# Side-chain preferences of a minibinder against TrkA

Target, from the Trk system potassium uptake protein TrkA: MKSVLLIGLGRFGRHMAGKLNEMNHEVLAIDINAQRVNDVLPVVTSAQIGDSTNENFIASLGVRNFDLCVVAIGDNFQSSLETVALLKDYGAPFVVARANRDVHAKFLLRNGADQVVYPEKEMAIRAAVKYSSDNVFDYIELTGDYSIYEVPIPRAWVGKTLVELSVRTKYHISVMALRHGSHLDPLPRPDHVFQEDETMLILGANKDLTKFILRK

Starting design, a 69-residue minibinder: SRDFDYVVRPDFLPKFLAERQRIFRERFGATIRQVGERFAVEKDDGGRGTLEVEPLPAKKVYRVDLRLD

The predicted pose of the binder on its target:
């Protein structure tokens, strides 16, 4: 259980509030718009109508006592930046800010955001990989250089084991999990025999994963 | 004067009020004390304020209105 300050209750903020509540976190939700505040009441522990660019308002929140502060202001570049700066001035331990452009993300970091999320860009890249690839069922970037893919079992692997195939040494990837229908095995045994109707989650460097996925 | 409008779920109201007492003590030099079913707010400079708690049964929450004069 964590204490979260969530500022900005547009569509991104509302969805985040709902998930934080599902995870049993305490949430103080903030928006200048009274209707947006009223709409999230079922899924937050407390809410407040106010202007996050106002210094006295920020001072009243007890910012340093939140484990996480989220700035989900999406439609006002200046307010987003001012809010991040004020949160850090008042001792916010960790600030995550939503960006809507690359330059916005850059300035959020300069103004003290510890992390930035850019949902449109991140999801566009994920969707492009997932839906333009015949042999990719899911994709998650871990770092700029490493990712996780869900892919089908190569036909040549069917009937063979992880140990027998020397996957790590030959392909430089790690088989993290196997899926058969709706069942996920997160701890595949080295002697597991691959089946045609399975998929696997593989972790590796982007260059190794791309090479593996494109092979015949 | 400064006005602070909050909406709080009933199960968090005691913790919320305790947090506001501490924050307003520290940041605004204001002491919030419960006096029976009501609250008194006194500032270090001799000024006053109010804290009112009102149930909103239709929305299953409390409205907390805090004012520093």
């Amino acid at each position: 259980m964590k204490s979260v300050l969530l500022i900005g209750l547009g569509r991104f903020g509302r969805h985040m509030a709902g998930k934080l509540n599902e995870m049993n976190h305490e949430v103080l939700a903030i928006d200048i718009n009274a209707q947006r505040v009223n709409d999230v009441l079922p899924v937050v522990t407390s809410a407040q109508i106010g202007d996050s660019t106002n210094e006295n308002f920020i001072a009243s929140l007890g910012v340093r006592n939140f484990d996480l502060c989220v700035v989900a202001i999406g439609d006002n570049f200046q307010s987003s930046l001012e809010t991040v700066a004020l949160l850090k001035d008042y001792g916010a331990p960790f600030v995550v800010a939503r960006a809507n452009r690359d330059v916005h993300a850059k300035f959020l970091l300069r103004n003290g955001a510890d992390q930035v999320v850019y949902p449109e860009k991140e999801m566009a890249i994920r969707a492009a990989v997932k839906y333009s690839s015949d042999n990719v069922f899911d994709y998650i970037e871990l770092t700029g250089d490493y990712s996780i893919y869900e892919v089908p079992i190569p036909r040549a692997w069917v009937g063979k084991t992880l140990v027998e195939l020397s996957v790590r040494t030959k392909y430089h990837i790690s088989v993290m999990a196997l899926r058969h229908g709706s069942h996920l095995d997160p701890l595949p045994r080295p002697d597991h025999v691959f089946q045609e109707d399975e998929t696997m989650l593989i972790l590796g460097a982007n260059k190794d994963l791309t090479k593996f996925i494109l092979r015949k | 004067s400064r006005d602070f409008d909050y909406v709080v779920r009933p199960d968090f109201l005691p913790k919320f009020l305790a947090e506001r007492q501490r924050i307003f003590r520290e940041r605004f030099g204001a002491t919030i004390r419960q006096v029976g079913e009501r609250f008194a707010v006194e500032k270090d400079d001799g000024g006053r304020g109010t804290l009112e708690v009102e149930p909103l049964p239709a929305k299953k929450v409390y409205r907390v209105d805090l004012r520093l004069d």

The modelled site comprised a TrkA strand running from Ser46 to Ile49, the adjoining surface around Glu26 and Leu41, and a helical stretch from Asn56 to Arg64. The binder's first strand paired with the target strand, while its first helix reached from target Glu26 across to Ser60. All structures and effects on binding described here were computed rather than measured, and reflect how a predictive model judged each interface.

## Contacts around target Asn56

The first candidate carried R2M in the binder's first strand, where Arg2 rested against target Asn56. Predicted binding was greatly improved, and this became the working design. Met2 kept the Asn56 contact, and binder Phe28 now reached that residue too. Near target Glu26, binder Lys15 lost its packing and binder Glu19 no longer brought a like charge close. An uncharged side chain probably fitted better against the target helix.

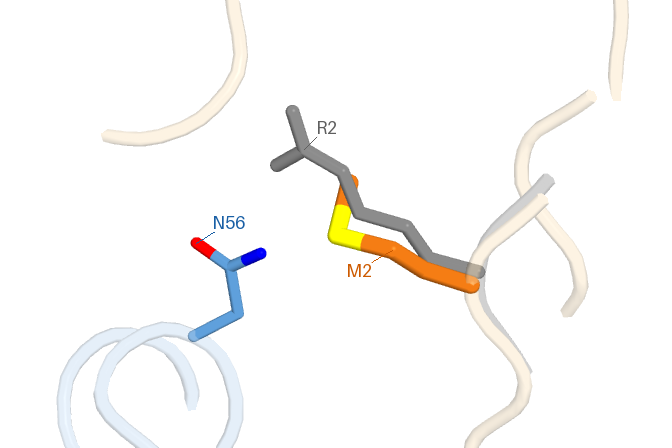
R2M beside target Asn56, with the old side chain in gray, the new one in orange and the target in blue. In every panel, a dashed line is a polar contact in that particular model; the discussion ignores those that don't recur across predictions.

M2L then exchanged the methionine lying on target Asn56 for leucine. The swap was predicted to be neutral, so Met2 stayed. Leucine made the same contact, suggesting that either medium-sized aliphatic side chain could serve.

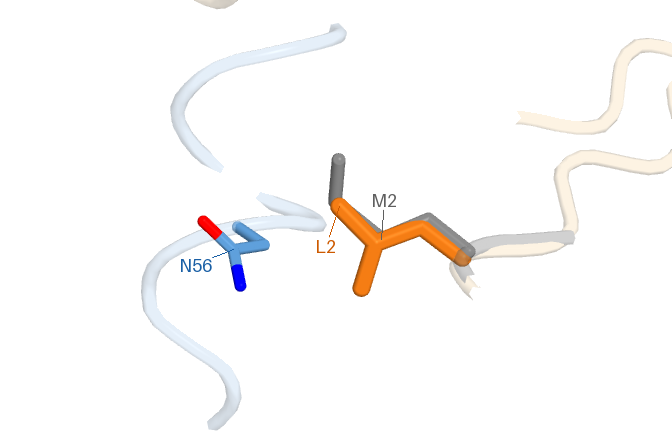
M2L next to target Asn56.

In the binder's first helix, F28T replaced a ring that covered target Asn56, Ala59 and Ser60. It was predicted to be strongly deleterious, and the binder could no longer be placed reliably. Threonine was probably too short to span this patch, and its branched side chain is also a poor fit for helices.

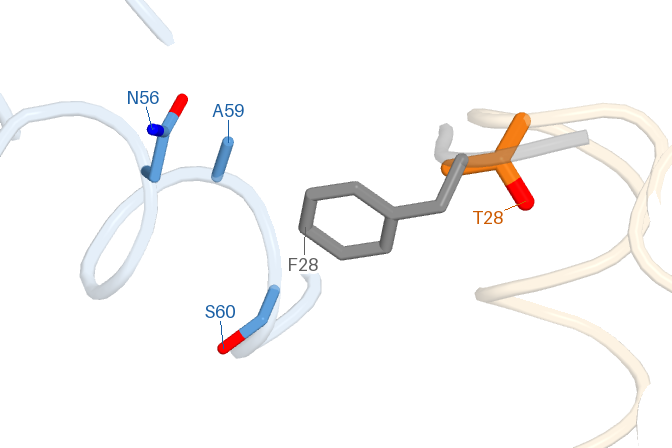
F28T with target Asn56, Ala59 and Ser60.

## The binder's first helix and the neighbouring strand and loop

F16D/E26D altered two helix residues: Phe16 lay against target Ser46, and the binder's own Glu26 formed a salt bridge with target Arg64. Predicted binding was sharply reduced, with no dependable model of the complex. Burying a charge in place of the ring may have been costly, although the shorter acid at position 26 could also have contributed.

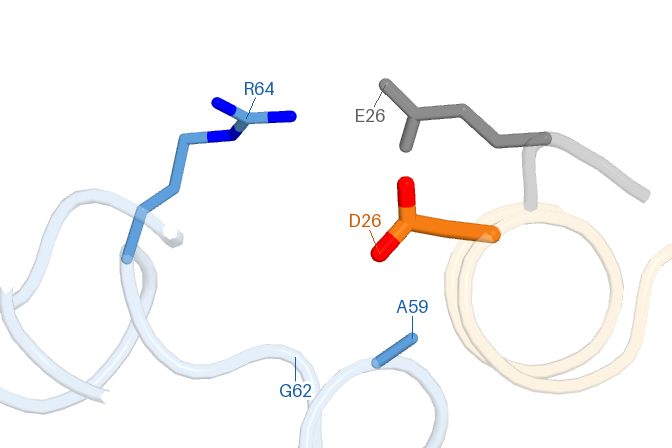
E26D, overlaid on the earlier design's pose, with target Ala59, Gly62 and Arg64.

The next candidate was R9H/R20F. Binder Arg9, in the loop after the first strand, touched target Thr45 and shared a backbone hydrogen bond with it, while helix residue Arg20 only grazed target Ser60 and Leu61. The pair was predicted to be highly deleterious. The binding arrangement became uncertain, perhaps because rigid rings fitted poorly where flexible, charged chains had been.

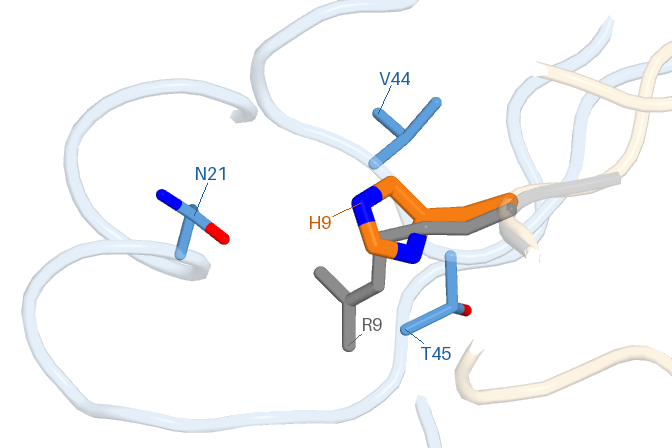
R9H, superimposed on the earlier design's pose, near target Asn21, Val44 and Thr45.

Y6R/I23N replaced a strand tyrosine lying on target Gln48 and a helix isoleucine lying on target Ser60 and Gly62. A large reduction in predicted binding followed, and no convincing pose emerged. Both swaps traded packing surface for more polar groups, so either could have been responsible.

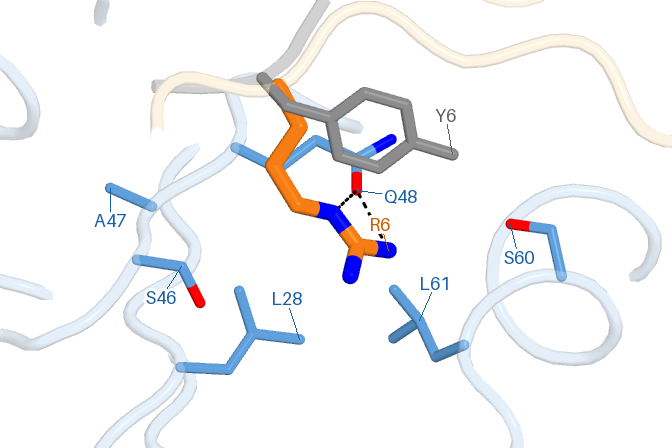
Y6R among target residues including Ser46, Gln48, Ser60 and Leu61.

F4S/F16V removed two binder rings, Phe4 from target Ser60 and Phe16 from target Ser46. This candidate was predicted to be strongly deleterious, and its position on TrkA was unresolved. The smaller replacements probably left gaps over the serines or loosened the binder's own fold.

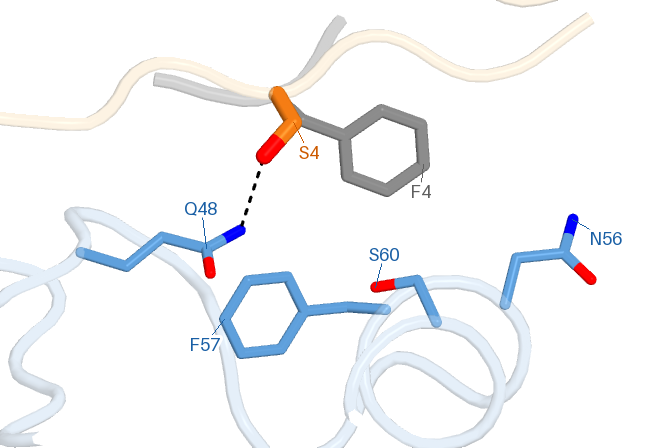
F4S with target Gln48, Asn56, Phe57 and Ser60.

F24Q changed a single helix residue that also leaned on target Ser60. Predicted binding was greatly reduced. With no trustworthy pose to inspect, the likely explanation was that a flexible amide could not supply the ring's broad nonpolar surface.

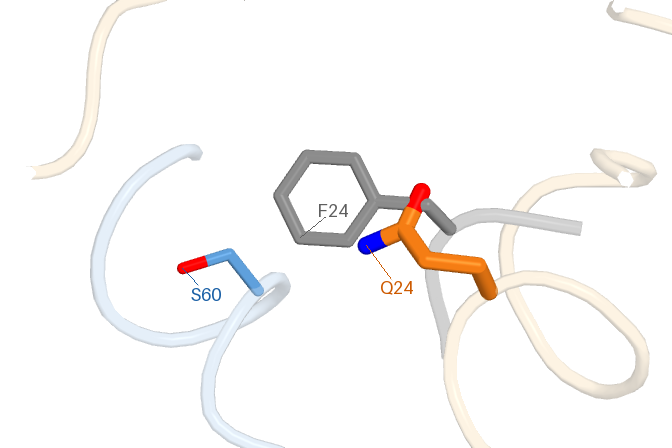
F24Q beside target Ser60.

R9K/R27I combined a swap at the loop contact with target Thr45 and one at binder Arg27, which touched target Tyr90 and sat near the similarly charged target Arg64. The combination was predicted to be deleterious. Lys9 kept the backbone bond to Thr45, contacted target Val44 and hydrogen-bonded to the backbones of target Pro42 and Val44, while Ile27 settled on target Ala59. Losing the Tyr90 contact may have outweighed the added bonds and the relief of charge repulsion.

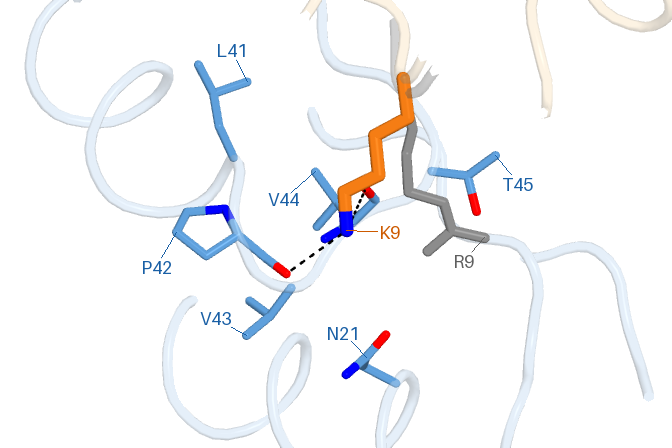
R9K with target Asn21 and the stretch from Leu41 to Thr45.

I23H changed only the binder isoleucine over target Ser60 and Gly62. Predicted binding was severely reduced, and the model gave no reliable placement. Since histidine and the earlier asparagine are both polar, this close approach to the target backbone appeared to favor an aliphatic side chain.

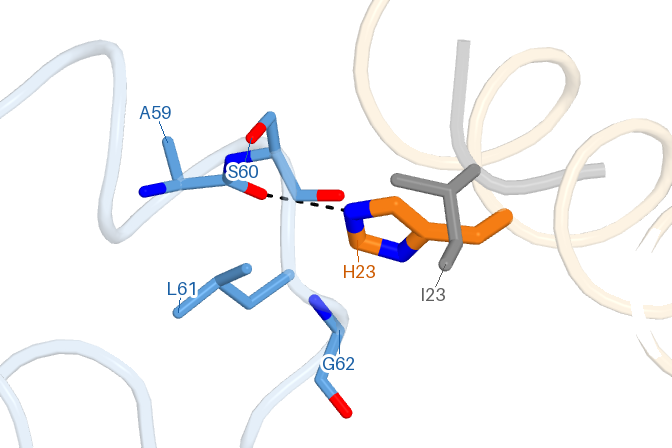
I23H facing target Ala59, Ser60, Leu61 and Gly62.

## The paired strands and target Glu26

V7Y/K15R was made on the working design, which still carried only R2M. Binder Val7 touched target Leu41 and paired with the backbone of target Ala47, while binder Lys15 formed a salt bridge with target Glu26. The candidate was predicted to be strongly beneficial, and both swaps joined the working design. Tyr7 kept valine's contacts and extended to target Val37 and Ile49, and Arg15 preserved the salt bridge. Fuller coverage of this hydrophobic patch was a plausible cause, though neither swap was tested alone.

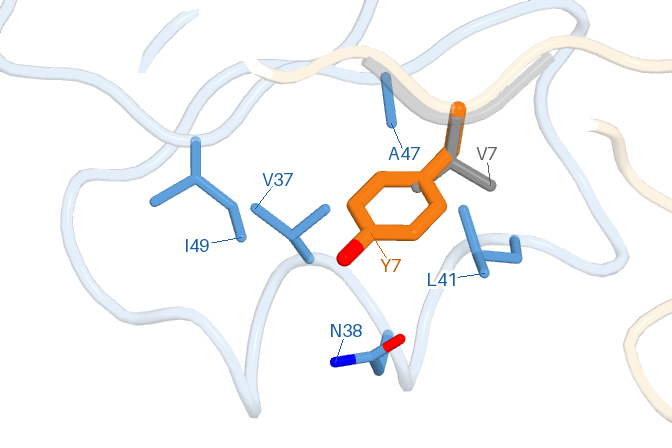
V7Y with target Val37, Asn38, Leu41, Ala47 and Ile49.

Y7F/F12Y took the hydroxyl off the ring on that patch and added one to binder Phe12, which contacted target Glu26 and Thr45. Predicted binding was essentially unchanged, and neither swap was kept. Phe7 reproduced the tyrosine's contacts, Tyr12 retained only Thr45, and binder Arg9 gained a hydrogen bond to the backbone of target Val44. The hydroxyl at position 7 seemed dispensable.

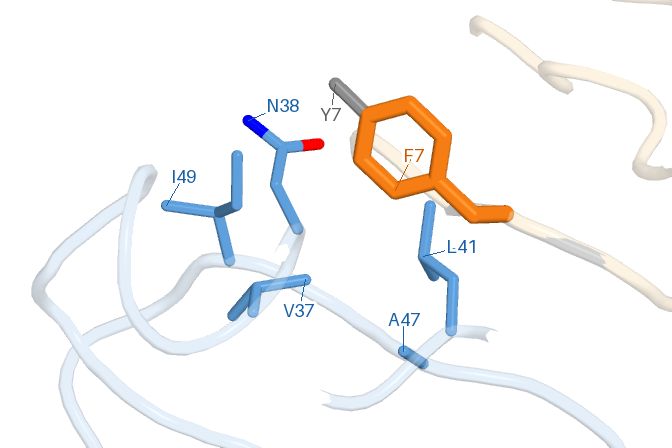
Y7F near target Val37, Leu41, Ala47 and Ile49.

D5R/Y7F paired the same ring swap with a charge reversal at binder Asp5, whose backbone bonded to that of target Ile49. Together they were predicted to be neutral, leaving the working design as it was. Both positions held their contacts, although binder Val61 lost touch with target Leu41. A backbone bond needs no particular side chain, which may explain the tolerance at position 5.

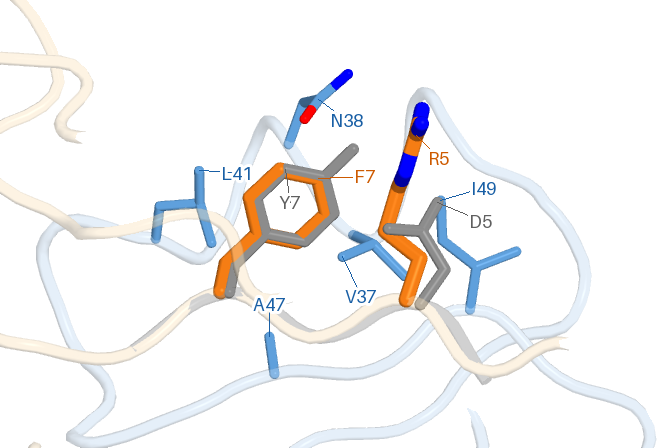
D5R/Y7F with target Val37, Asn38, Leu41, Ala47 and Ile49.

## The flanks of the interface

R15F/F28L replaced the binder's salt bridge partner for target Glu26 and its ring over target Asn56, Ala59 and Ser60. Predicted binding was heavily reduced. Phe15 merely brushed Glu26, and Leu28 reached only Ser60. The lost charge pair and the smaller footprint could each have mattered, the latter in keeping with F28T.

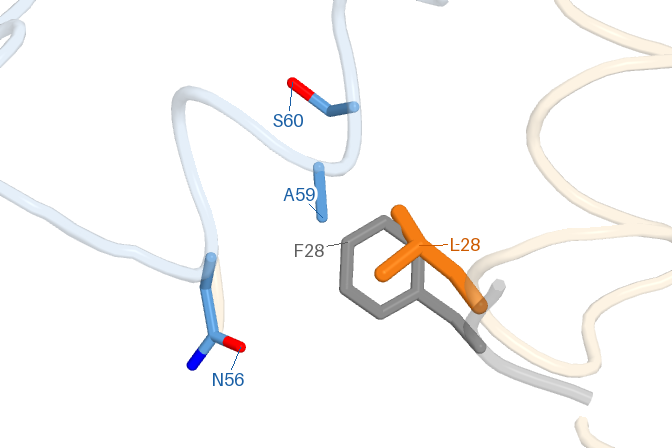
F28L against target Asn56, Ala59 and Ser60.

D5R was also tested alone, at the strand position paired with target Ile49. It left predicted binding about the same and was not adopted. Here Arg5 made only glancing contact with target Ala47, Gln48 and Ile49, suggesting that this position contributed little with either charge.

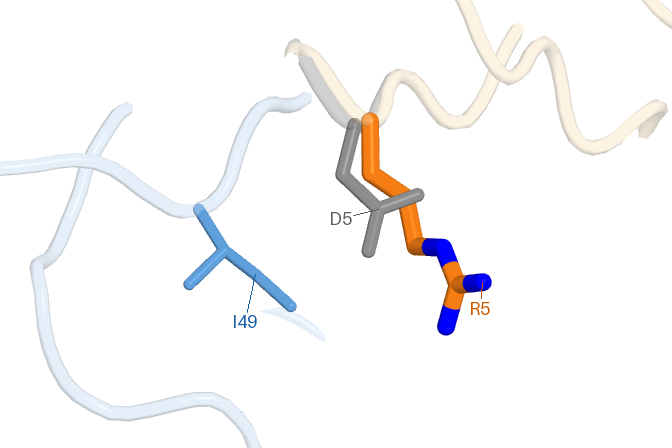
D5R beside target Ile49.

In M2F/R20M, the outgoing methionine lay on target Asn56, and the outgoing arginine now hydrogen-bonded to the backbone of target Leu61. The swaps were predicted to be strongly deleterious. Phe2 still met Asn56 and binder Phe4 picked up target Phe57, but Met20 had no consistent partner on TrkA. The missing hydrogen bond was one likely cause, and excess bulk at position 2 was another possibility.

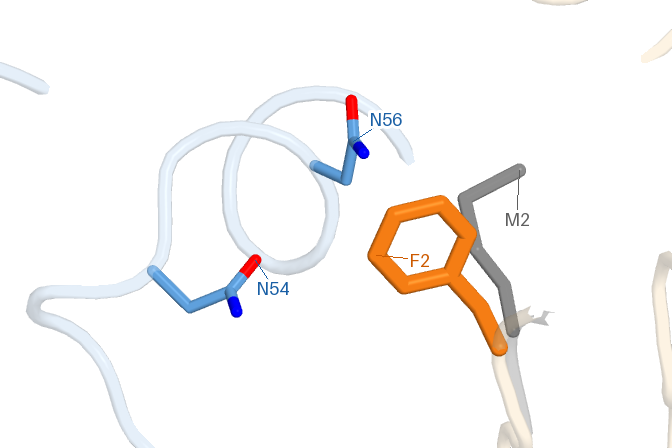
M2F with target Asn54 and Asn56.

F12W/R20N enlarged the binder ring on target Glu26 and Thr45 and shortened the residue bonded to target Leu61. Predicted binding was again greatly reduced. Trp12 kept both contacts, whereas Asn20 only skimmed target Ser60. Binder Phe16 also parted from target Ser46, and binder Val61 from target Leu41. Asparagine probably lacked arginine's reach, and the larger ring may have shifted the binder.

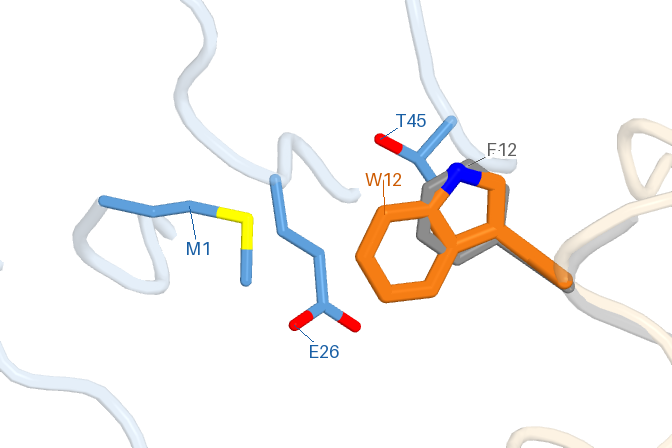
F12W near target Met1, Glu26 and Thr45.

## The whole interface

The best design overall carried R2M/V7Y/K15R, and its predicted binding was greatly improved over the start, with a confidently modelled interface.

Its sequence was: SMDFDYYVRPDFLPRFLAERQRIFRERFGATIRQVGERFAVEKDDGGRGTLEVEPLPAKKVYRVDLRLD

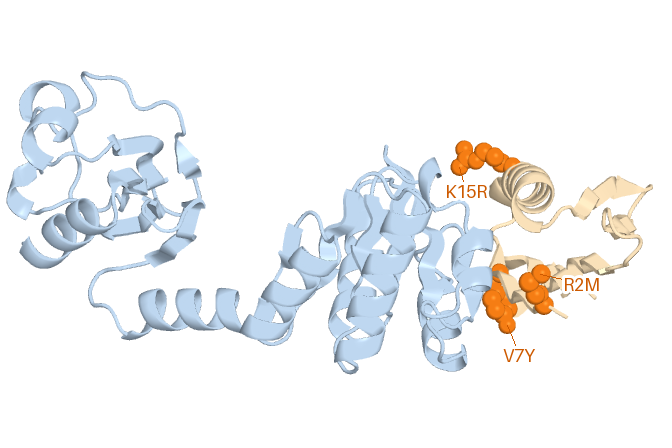
The final complex, with TrkA in pale blue, the binder in pale orange and the side chains that differ from the start as orange spheres.

The predictions favored a binder strand and loop paired with the target backbone at Thr45, Ala47 and Ile49, with tyrosine or phenylalanine at binder position 7 covering target Val37, Leu41 and Ile49. Binder position 5 accepted either charge. Along the target helix, they favored nonpolar packing even over polar Asn56 and Ser60: methionine or leucine rather than arginine at binder position 2, isoleucine at 23, and phenylalanine at 24 and 28. Polar replacements at those last three positions were the clearest changes to avoid.

The remaining preferences rested on paired swaps and were less certain. They supported keeping the binder's rings at positions 4, 6 and 16, its arginines at 9 and 27, and a positive residue at 15 opposite target Glu26. They also favored binder Arg20 within reach of the target Leu61 backbone, since predicted binding was greatly reduced in every candidate that replaced it.